# Side-chain edits in a minibinder against DinB

The target is the damage-inducible protein DinB from a Pseudomonadales bacterium.

Target sequence: MMRTALSNALDQLQLILTELNRLPTQLGNEVYLDANVGRHLRHVLDHAEALKQALDTGLVDYDQRDRGNAVETDRLMAMQQLSLLRLWVQTEDLDNRRIAVASEIDCDNTQRMQFDSNLHREILYVINHTIHHAAHIKLALKQFGIALPDAIGIAPGTATHLRRSGADAASPCAH

Starting binder sequence: GISLKGLTEEEKKDVLKFYKLFLKEKGLSDEIDAELVEHTNMHIVIKVDDIYYFIAADTISRLN

Predicted structure:
Amino acid sequence: MMRTALSNALDQLQLILTELNRLPTQLGNEVYLDANVGRHLRHVLDHAEALKQALDTGLVDYDQRDRGNAVETDRLMAMQQLSLLRLWVQTEDLDNRRIAVASEIDCDNTQRMQFDSNLHREILYVINHTIHHAAHIKLALKQFGIALPDAIGIAPGTATHLRRSGADAASPCAH
Amino acid sequence: GISLKGLTEEEKKDVLKFYKLFLKEKGLSDEIDAELVEHTNMHIVIKVDDIYYFIAADTISRLN
């Protein structure tokens, strides 16, 4: 179920914010900036927002940035944007459909291409992109003494492998 | 009212804090029908009459 999978990925961002929110407000704001939590969240939320807009336009452009968005520096803005996207995931028609994707393709040269794609394939990309940034946030917060649940930042295929091998996330042997 | 079913005592405390802020800001009594959509230790989202509200300590916003 793509709706459930996307919702579960966004839940990791909610958990990250919830743990950061346990700190005194000023310290939480300092960690948000200094551990680059805000920077990672901006990238992830911009991707999810681009996907949301593609339902109206038929084109997703993950390289387009939202110039009025203060998510990188303002944790409350990140919370509001995440709540809006979570509501969108729960309420929108996510039946598969054709959409195009535009992207830069080369790290060494400015080169853009447009690809034929579909909503479910792009939802899968956003899921994995979200989990990737959640993993970076988890590592960064560990340096500030903030532990996140072991499942945060684990790719879907890796999580399935760990469950089938009988691995316990609390076990040091992590089967 | 607002249903708190399935919440821990700490979660109930947080939700009621933000729900009371909403009622005060809108000048409403607890006789409205509010659905809890999501909650954290710093905010809630509720649905009232097909409108979704984001409520935090210093902010009440419509999401739709």

All structures and binding effects described here are computed, and however reasonable they seem, none has been measured.

## The binder's central strands

The first variant changes the binder's phenylalanine 54 to tryptophan, and predicted affinity is essentially unchanged. Phe54, on the third strand, lies against the target's Leu76, Met79, Gln80 and Ser83. Tryptophan keeps the packing with Met79 and Gln80, gives up Leu76, and forms a hydrogen bond to Ser83, as its ring NH allows. The binder's Ser61 also gains a hydrogen bond to the target's Gln80. These exchanges seem to balance, and the starting design remains the template, the best design so far and the one on which each new variant is built.

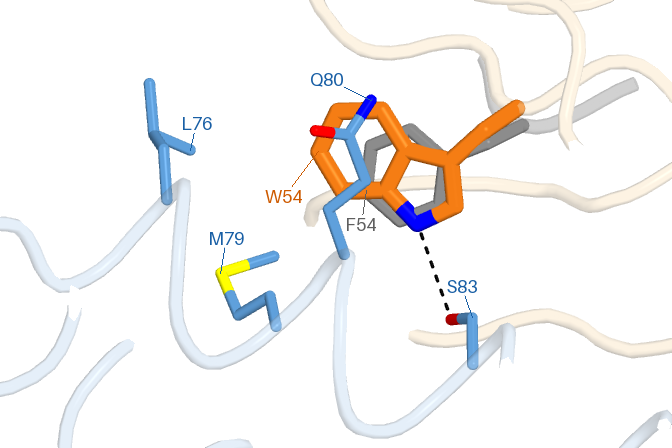
Phenylalanine 54 to tryptophan beside the target's Leu76, Met79, Gln80 and Ser83, with the old side chain in gray, the new one in orange and target residues in blue. Here and below, any dashes link polar atoms that lie close in one sampled model; the text counts only contacts that most of the models share.

Changing histidine 43 to glutamine, on the second strand, gives a predicted loss. Both side chains rest on the target's Met79 and hydrogen-bond to its Ser83, so the contacts do not explain the difference. The flat, relatively rigid histidine ring may fit better than a flexible amide.

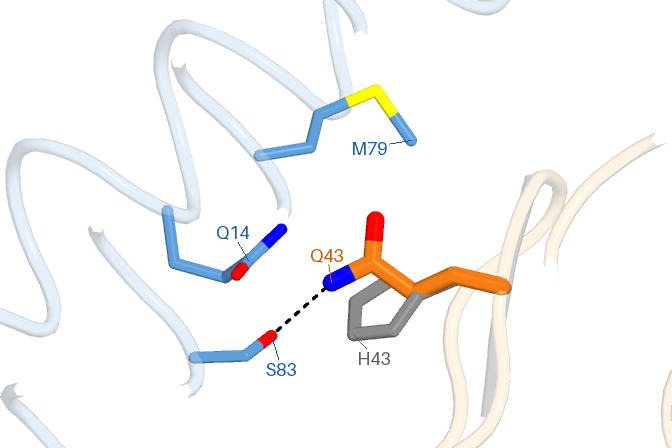
Histidine 43 to glutamine, with the target's Gln14, Met79 and Ser83.

Farther along that strand, valine 45 to leucine is disfavored by the calculation. Valine only grazes the target's Ser83, and leucine makes no lasting contact with the target. The binder's Met42 and Ser61 pick up contacts with the target's Met79 and Gln80, respectively, without rescuing the variant. Since β-branched residues such as valine suit strands, the cost may lie within the binder's own sheet.

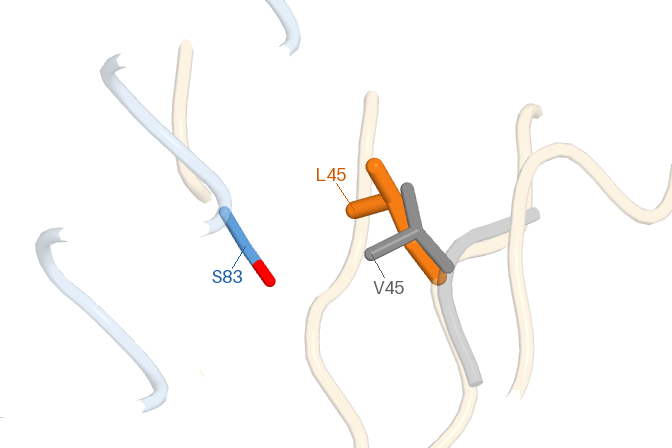
Valine 45 to leucine near the target's Ser83.

With histidine 43 changed to phenylalanine, the binder is predicted to bind worse. The new ring still meets the target's Met79 but cannot hydrogen-bond to Ser83. The binder's Thr40 leaves the target's Gln14, while its Met42, Ala56 and Ser61 gain contacts with the target's Met79, Leu76 and Gln80, respectively. The missing bond cannot be the whole explanation at this position, because glutamine keeps it and also fares worse. Histidine may be preferred for combining a compact ring with polarity.

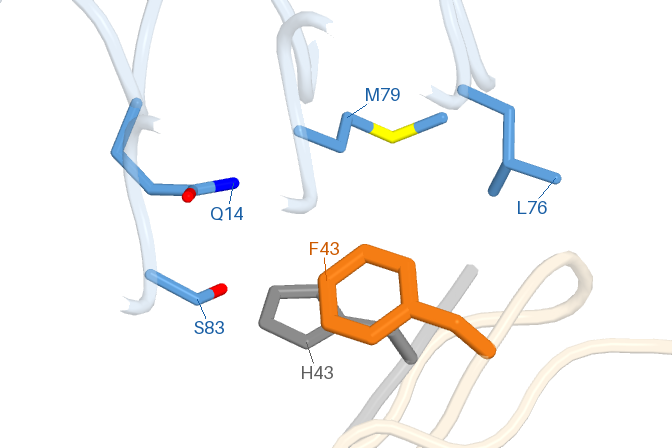
Histidine 43 to phenylalanine, shown with Gln14, Leu76, Met79 and Ser83 of the target.

## The first strand and its surroundings

The next variant combines glutamate 10 to methionine, asparagine 41 to aspartate, tyrosine 52 to leucine and phenylalanine 54 to aspartate. The result is a large predicted loss, with no reliable placement of the binder on the target. In the template, Glu10 on the first helix only brushes the target's Arg22, and the loop residue Asn41 hydrogen-bonds to the backbone of the target's Thr18. The binder's Tyr52 covers the target's Leu87, while Phe54 covers the patch around Met79. Putting a charge on that partly nonpolar patch is plausibly costly, although the four edits cannot be separated.

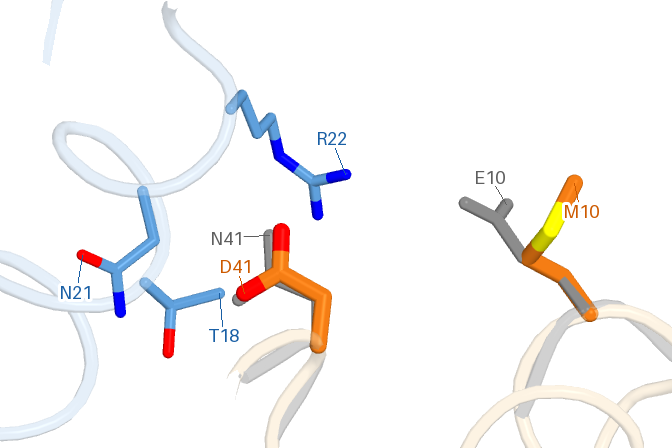
Asparagine 41 to aspartate and glutamate 10 to methionine, overlaid on the template's pose near the target's Thr18, Asn21 and Arg22.

Predicted affinity decreases sharply when glutamate 10 to valine, glutamate 38 to arginine, phenylalanine 54 to tyrosine and leucine 63 to phenylalanine are made together. The model finds no convincing complex. Glu38, on the binder's first strand, ordinarily hydrogen-bonds to the target's Ser83 and forms a salt bridge with its Arg86, so arginine here would replace attraction with repulsion. The edits at 54 and 63 also enlarge side chains already seated against the target. Any of these could contribute.

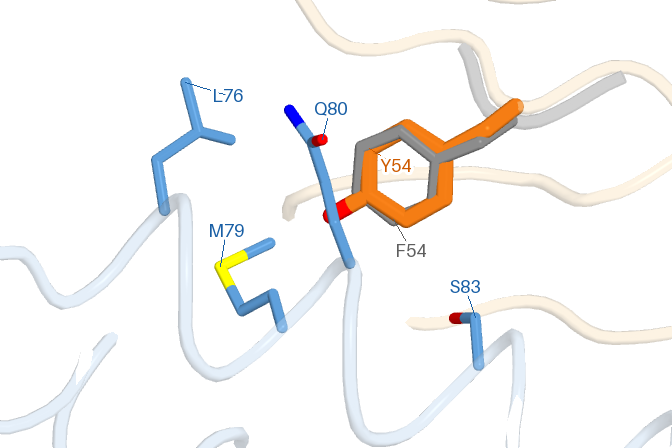
Phenylalanine 54 to tyrosine, overlaid on the template's pose with the target's Leu76, Met79, Gln80 and Ser83.

Threonine 40 to aspartate, also on the first strand, produces a predicted gain. Threonine leans on the target's Gln14, whereas aspartate hydrogen-bonds to its Thr18 and Asn21, whose hydroxyl and amide groups are natural partners for a carboxylate. The binder's neighboring Asn41 now packs against the target's Asn21 and bonds to its backbone. These polar contacts appear to outweigh the loss of the bond between the binder's His43 and the target's Ser83. This variant becomes the template.

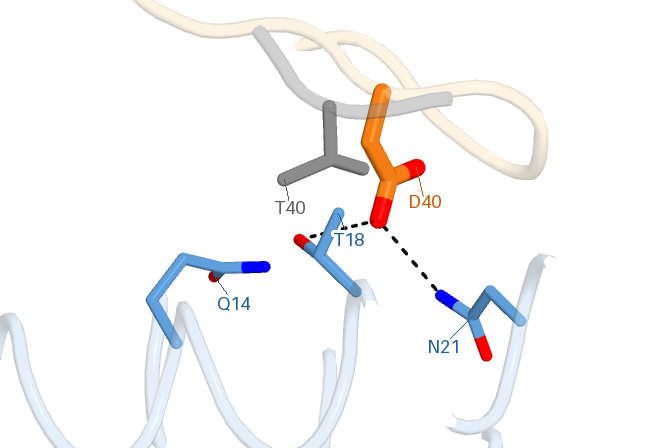
Threonine 40 to aspartate, with the target's Gln14, Thr18 and Asn21.

## The binder's C-terminal segment

On the fourth strand, changing threonine 59 to histidine decreases predicted affinity. Threonine has only glancing contact with the target's Leu76 and Gln80, while histidine both packs against Gln80 and hydrogen-bonds to it. The added contact does not account for a loss. As with Val45, removing a β-branched residue from a strand may carry a cost of its own.

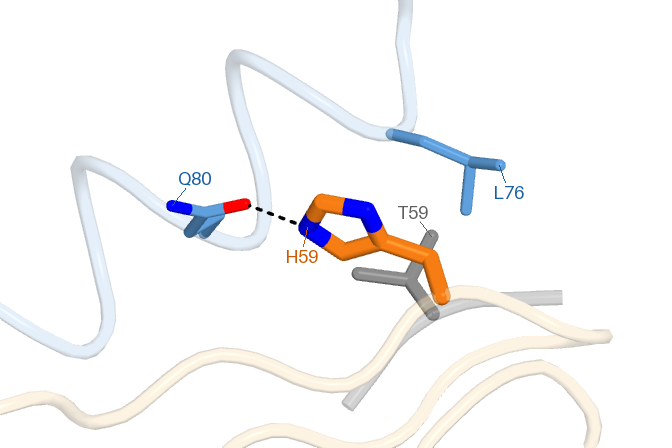
Threonine 59 to histidine beside the target's Leu76 and Gln80.

Leucine 63 to phenylalanine, now made alone, is strongly disfavored by the calculation. From the terminal loop, leucine nestles against the target's Ser83, Leu84 and Leu87. Phenylalanine touches the same residues and reaches Gln80 as well. A broader contact need not be a closer fit, and the rigid ring may sit poorly on a surface that accommodates a branched aliphatic chain. This edit may also have contributed to the loss in the earlier combination that contained it.

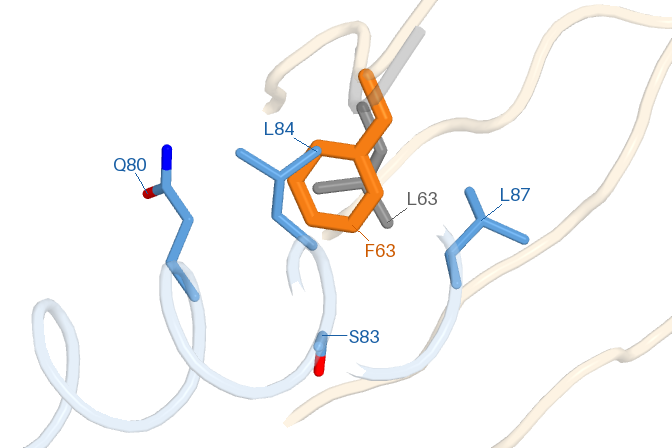
Leucine 63 to phenylalanine against the target's Gln80, Ser83, Leu84 and Leu87.

## The periphery and the central strands

A variant with aspartate 14 to asparagine, leucine 21 to alanine, isoleucine 32 to valine and phenylalanine 54 to tryptophan is predicted to bind better. Binder positions 14 and 21, on the first helix, and 32, in a loop, have no sustained contact with the target before or after. Trp54 hydrogen-bonds to the target's Ser83 and this time keeps Leu76 along with Met79 and Gln80, while the binder's Asn41 loses its bond to the backbone of the target's Asn21. Tryptophan alone made no clear difference on the starting design, so the gain cannot be assigned to it. All four edits pass into the template.

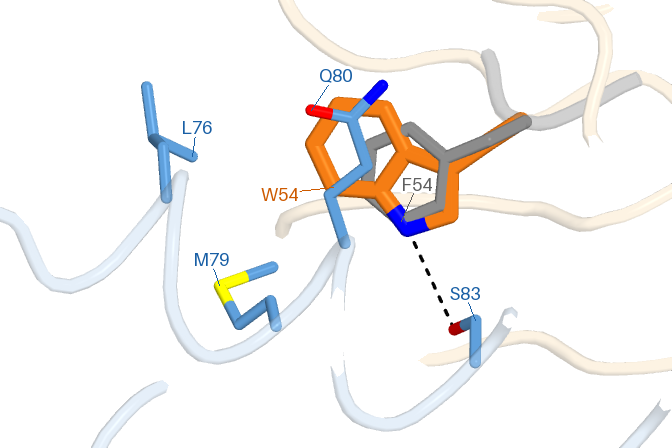
Phenylalanine 54 to tryptophan among the target's Leu76, Met79, Gln80 and Ser83.

Predicted affinity increases when glutamate 35, on the first strand, is changed to lysine. Neither side chain has a steady partner on the target. The binder's Met42 gains packing against the target's Met79, and Trp54 draws away from the target's Leu76. These shifts explain little, since the same Met42 contact arose in disfavored variants. The charge reversal may act through longer-range electrostatics or through the binder's fold. Lys35 is carried forward.

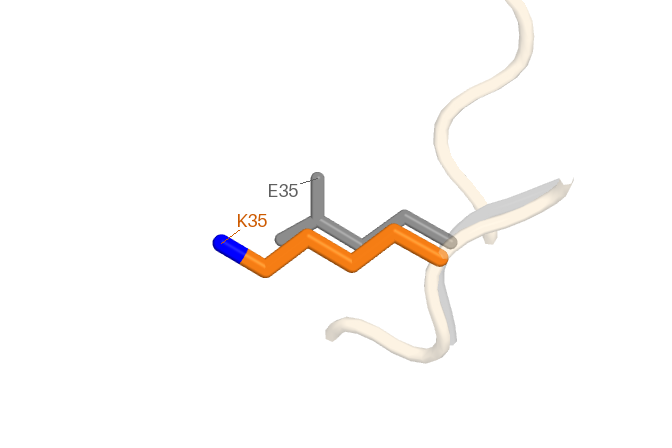
Glutamate 35 to lysine, with no target residue near enough to be drawn.

Combining serine 3 to aspartate, asparagine 41 to aspartate, histidine 43 to phenylalanine and tryptophan 54 to phenylalanine brings a large predicted loss. Binder position 3 stays clear of the target, and position 41 still only skims the target's Asn21 and Arg22. Phe43 adds the target's Gln14 to its contact with Met79, and Phe54 regains Leu76 but packs against Ser83 without bonding to it. The binder's Glu38 also loses its bond to Ser83, while Asp40 trades packing on the target's Thr18 for a hydrogen bond. The loss of polar partners for Ser83 may matter, and Phe43 was already disfavored alone, but no single cause is established.

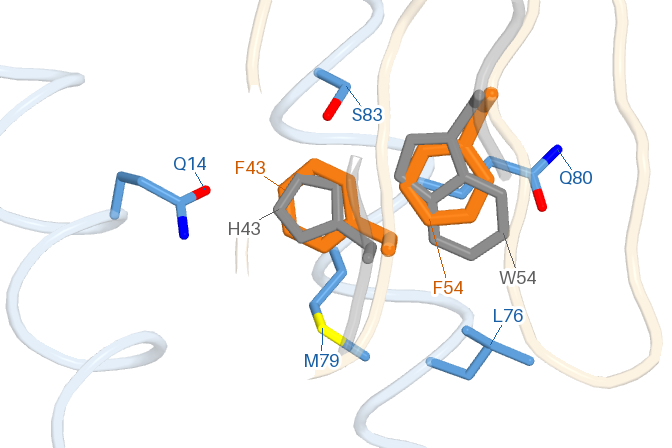
Tryptophan 54 to phenylalanine and histidine 43 to phenylalanine, with the target's Gln14, Leu76, Met79, Gln80 and Ser83.

## Binder position 40 and the wider interface

With aspartate 40 changed to tyrosine, the binder is predicted to bind much worse. Aspartate sits against the target's Thr18 and Asn21 and hydrogen-bonds to the latter. Tyrosine instead lies on Gln14 and bonds to Arg86. The binder's Glu38 loses its bond to the target's Ser83 and Met42 leaves the target's Arg75, although Trp54 recovers Leu76. The bulky ring apparently abandons the polar site and unsettles neighboring contacts.

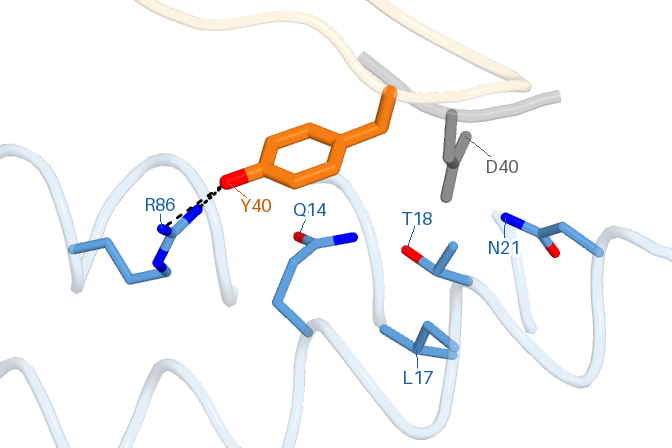
Aspartate 40 to tyrosine, with the target's Gln14, Leu17, Thr18, Asn21 and Arg86.

The calculation strongly disfavors the combination of aspartate 40 to asparagine, tyrosine 52 to phenylalanine, alanine 56 to aspartate and serine 61 to tyrosine. Asn40 makes only faint contact with the target's Asn21 and Met79, and Phe52 keeps the packing on Leu87. Asp56 brings a charge against the target's nonpolar Leu76, which alanine scarcely reached. Tyr61 exchanges serine's hydrogen bond to the target's Gln80 for packing on Leu84. The binder's Met42 and Trp54 both move onto Leu76, the former leaving the target's Asn21 and Arg75 and the latter losing its bond to Ser83. The binder's Asn41 regains its backbone bond to Asn21. Weakened polar anchoring and the poorly placed charge are both plausible causes.

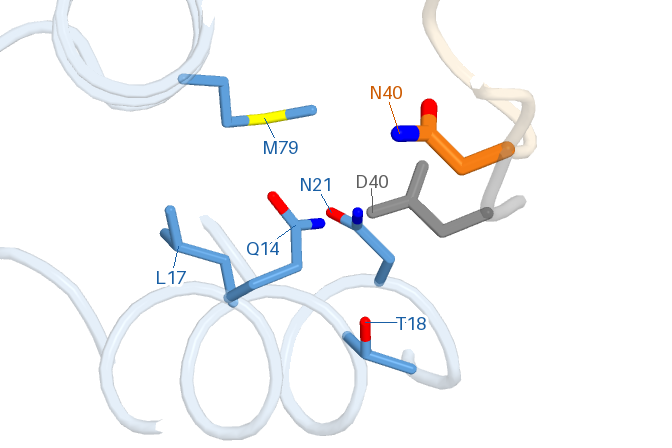
Aspartate 40 to asparagine, with the target's Gln14, Leu17, Thr18, Asn21 and Met79.

Glutamate 38 to glutamine, aspartate 40 to lysine, tyrosine 52 to phenylalanine and asparagine 64 to threonine together cause a steep decrease in predicted affinity. No dependable binding geometry emerges. The edits at 52 and 64, where the template respectively covers and grazes the target's Leu87, are chemically mild. The other two remove both carboxylates from this end of the strand, which rules out the salt bridge from position 38 and places a positive charge near the target's Arg86. They are the likelier causes, though neither is isolated.

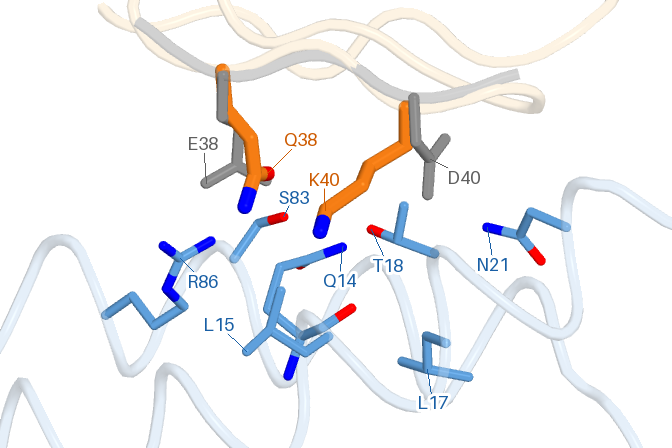
Aspartate 40 to lysine and glutamate 38 to glutamine, overlaid on the template's pose with the target's Gln14, Leu15, Leu17, Thr18, Asn21, Ser83 and Arg86.

A variant carrying aspartate 40 to leucine, asparagine 41 to threonine, methionine 42 to aspartate and histidine 43 to phenylalanine is predicted to bind far worse. The calculation cannot settle on a bound arrangement. Leucine cannot reproduce Asp40's hydrogen bond to the target's Asn21, and a short, charged aspartate is a poor substitute for Met42, which spans the target's Asn21, Arg75 and Met79. With the whole turn rewritten, its shape may also change.

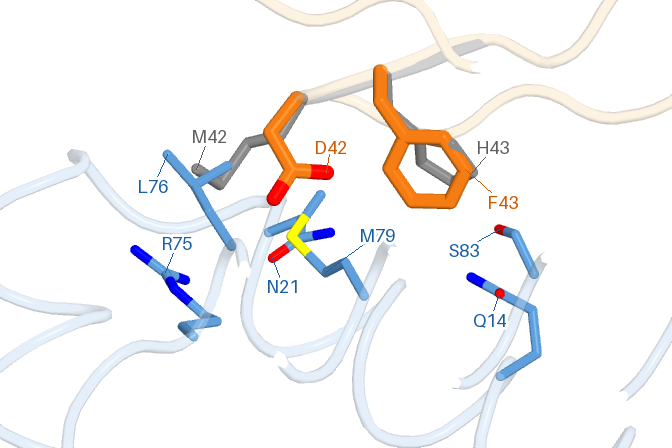
Methionine 42 to aspartate and histidine 43 to phenylalanine, overlaid on the template's pose with the target's Gln14, Asn21, Arg75, Leu76, Met79 and Ser83.

Changing aspartate 40 to glutamate, histidine 43 to leucine, alanine 56 to lysine and leucine 63 to valine yields a large predicted loss. The binder's position on the target is left uncertain. Glutamate keeps the charge but may overreach the target's Thr18 and Asn21, and leucine removes the ring that rests on Met79. Lysine brings a charge near the target's Leu76, and valine may be too short to cover Leu84 and Leu87. Their individual costs are unknown.

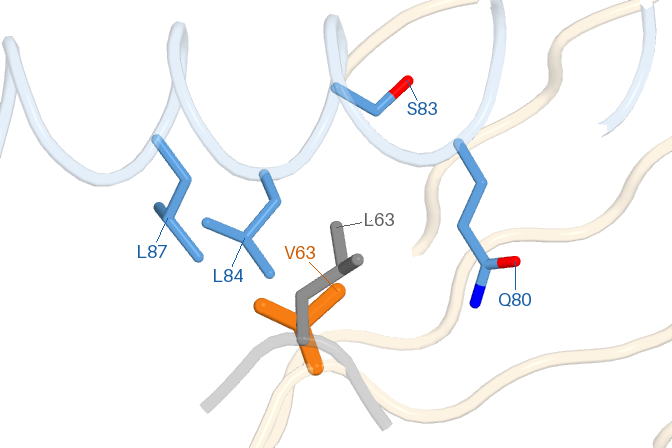
Leucine 63 to valine, overlaid on the template's pose with the target's Gln80, Ser83, Leu84 and Leu87.

## The interface as a whole

The best design is the template that acquired Lys35, and it also carries Asn14, Ala21, Val32, Asp40 and Trp54. It is predicted to bind far better than the starting design, through a confidently modelled interface.

Final binder sequence: GISLKGLTEEEKKNVLKFYKAFLKEKGLSDEVDAKLVEHDNMHIVIKVDDIYYWIAADTISRLN

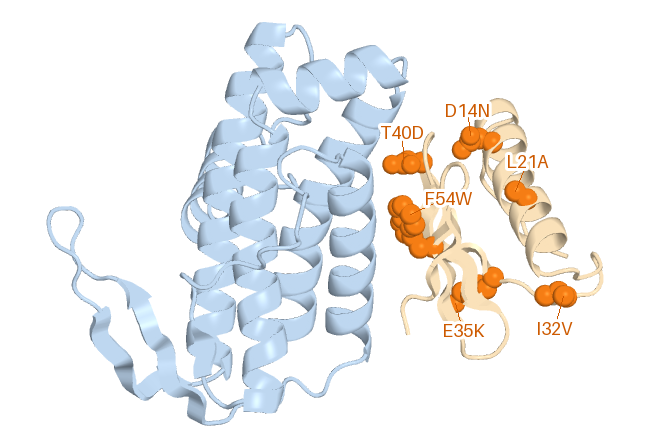
The final complex, with the target in pale blue, the binder in pale orange and the side chains that differ from the start as orange spheres.

The predictions favor a binder that lays its sheet and loops across the target's helices, with polar anchors beside closely fitted packing. The anchors are a short carboxylate at binder position 40, facing the target's Thr18 and Asn21, and a glutamate at 38, paired with the target's Ser83 and Arg86. Around the target's Met79, the favored design has methionine at 42, histidine at 43 and an aromatic ring at 54, where phenylalanine and tryptophan perform similarly in direct comparison. The binder's Ser61 bonds to the target's Gln80, its Tyr52 covers Leu87, and its Leu63 fits against Leu84 and Leu87. Away from the contact surface, lysine is favored over glutamate at 35.

Single edits argue against tyrosine at 40, phenylalanine at 63, glutamine or phenylalanine at 43, and replacing the β-branched Val45 and Thr59 with leucine and histidine, respectively. More tentatively, the combined edits argue against removing the acidic anchors or placing charges against the target's Leu76 and Met79. On this surface, the calculation favors side chains of well-matched size and polarity over those that merely touch more of the target.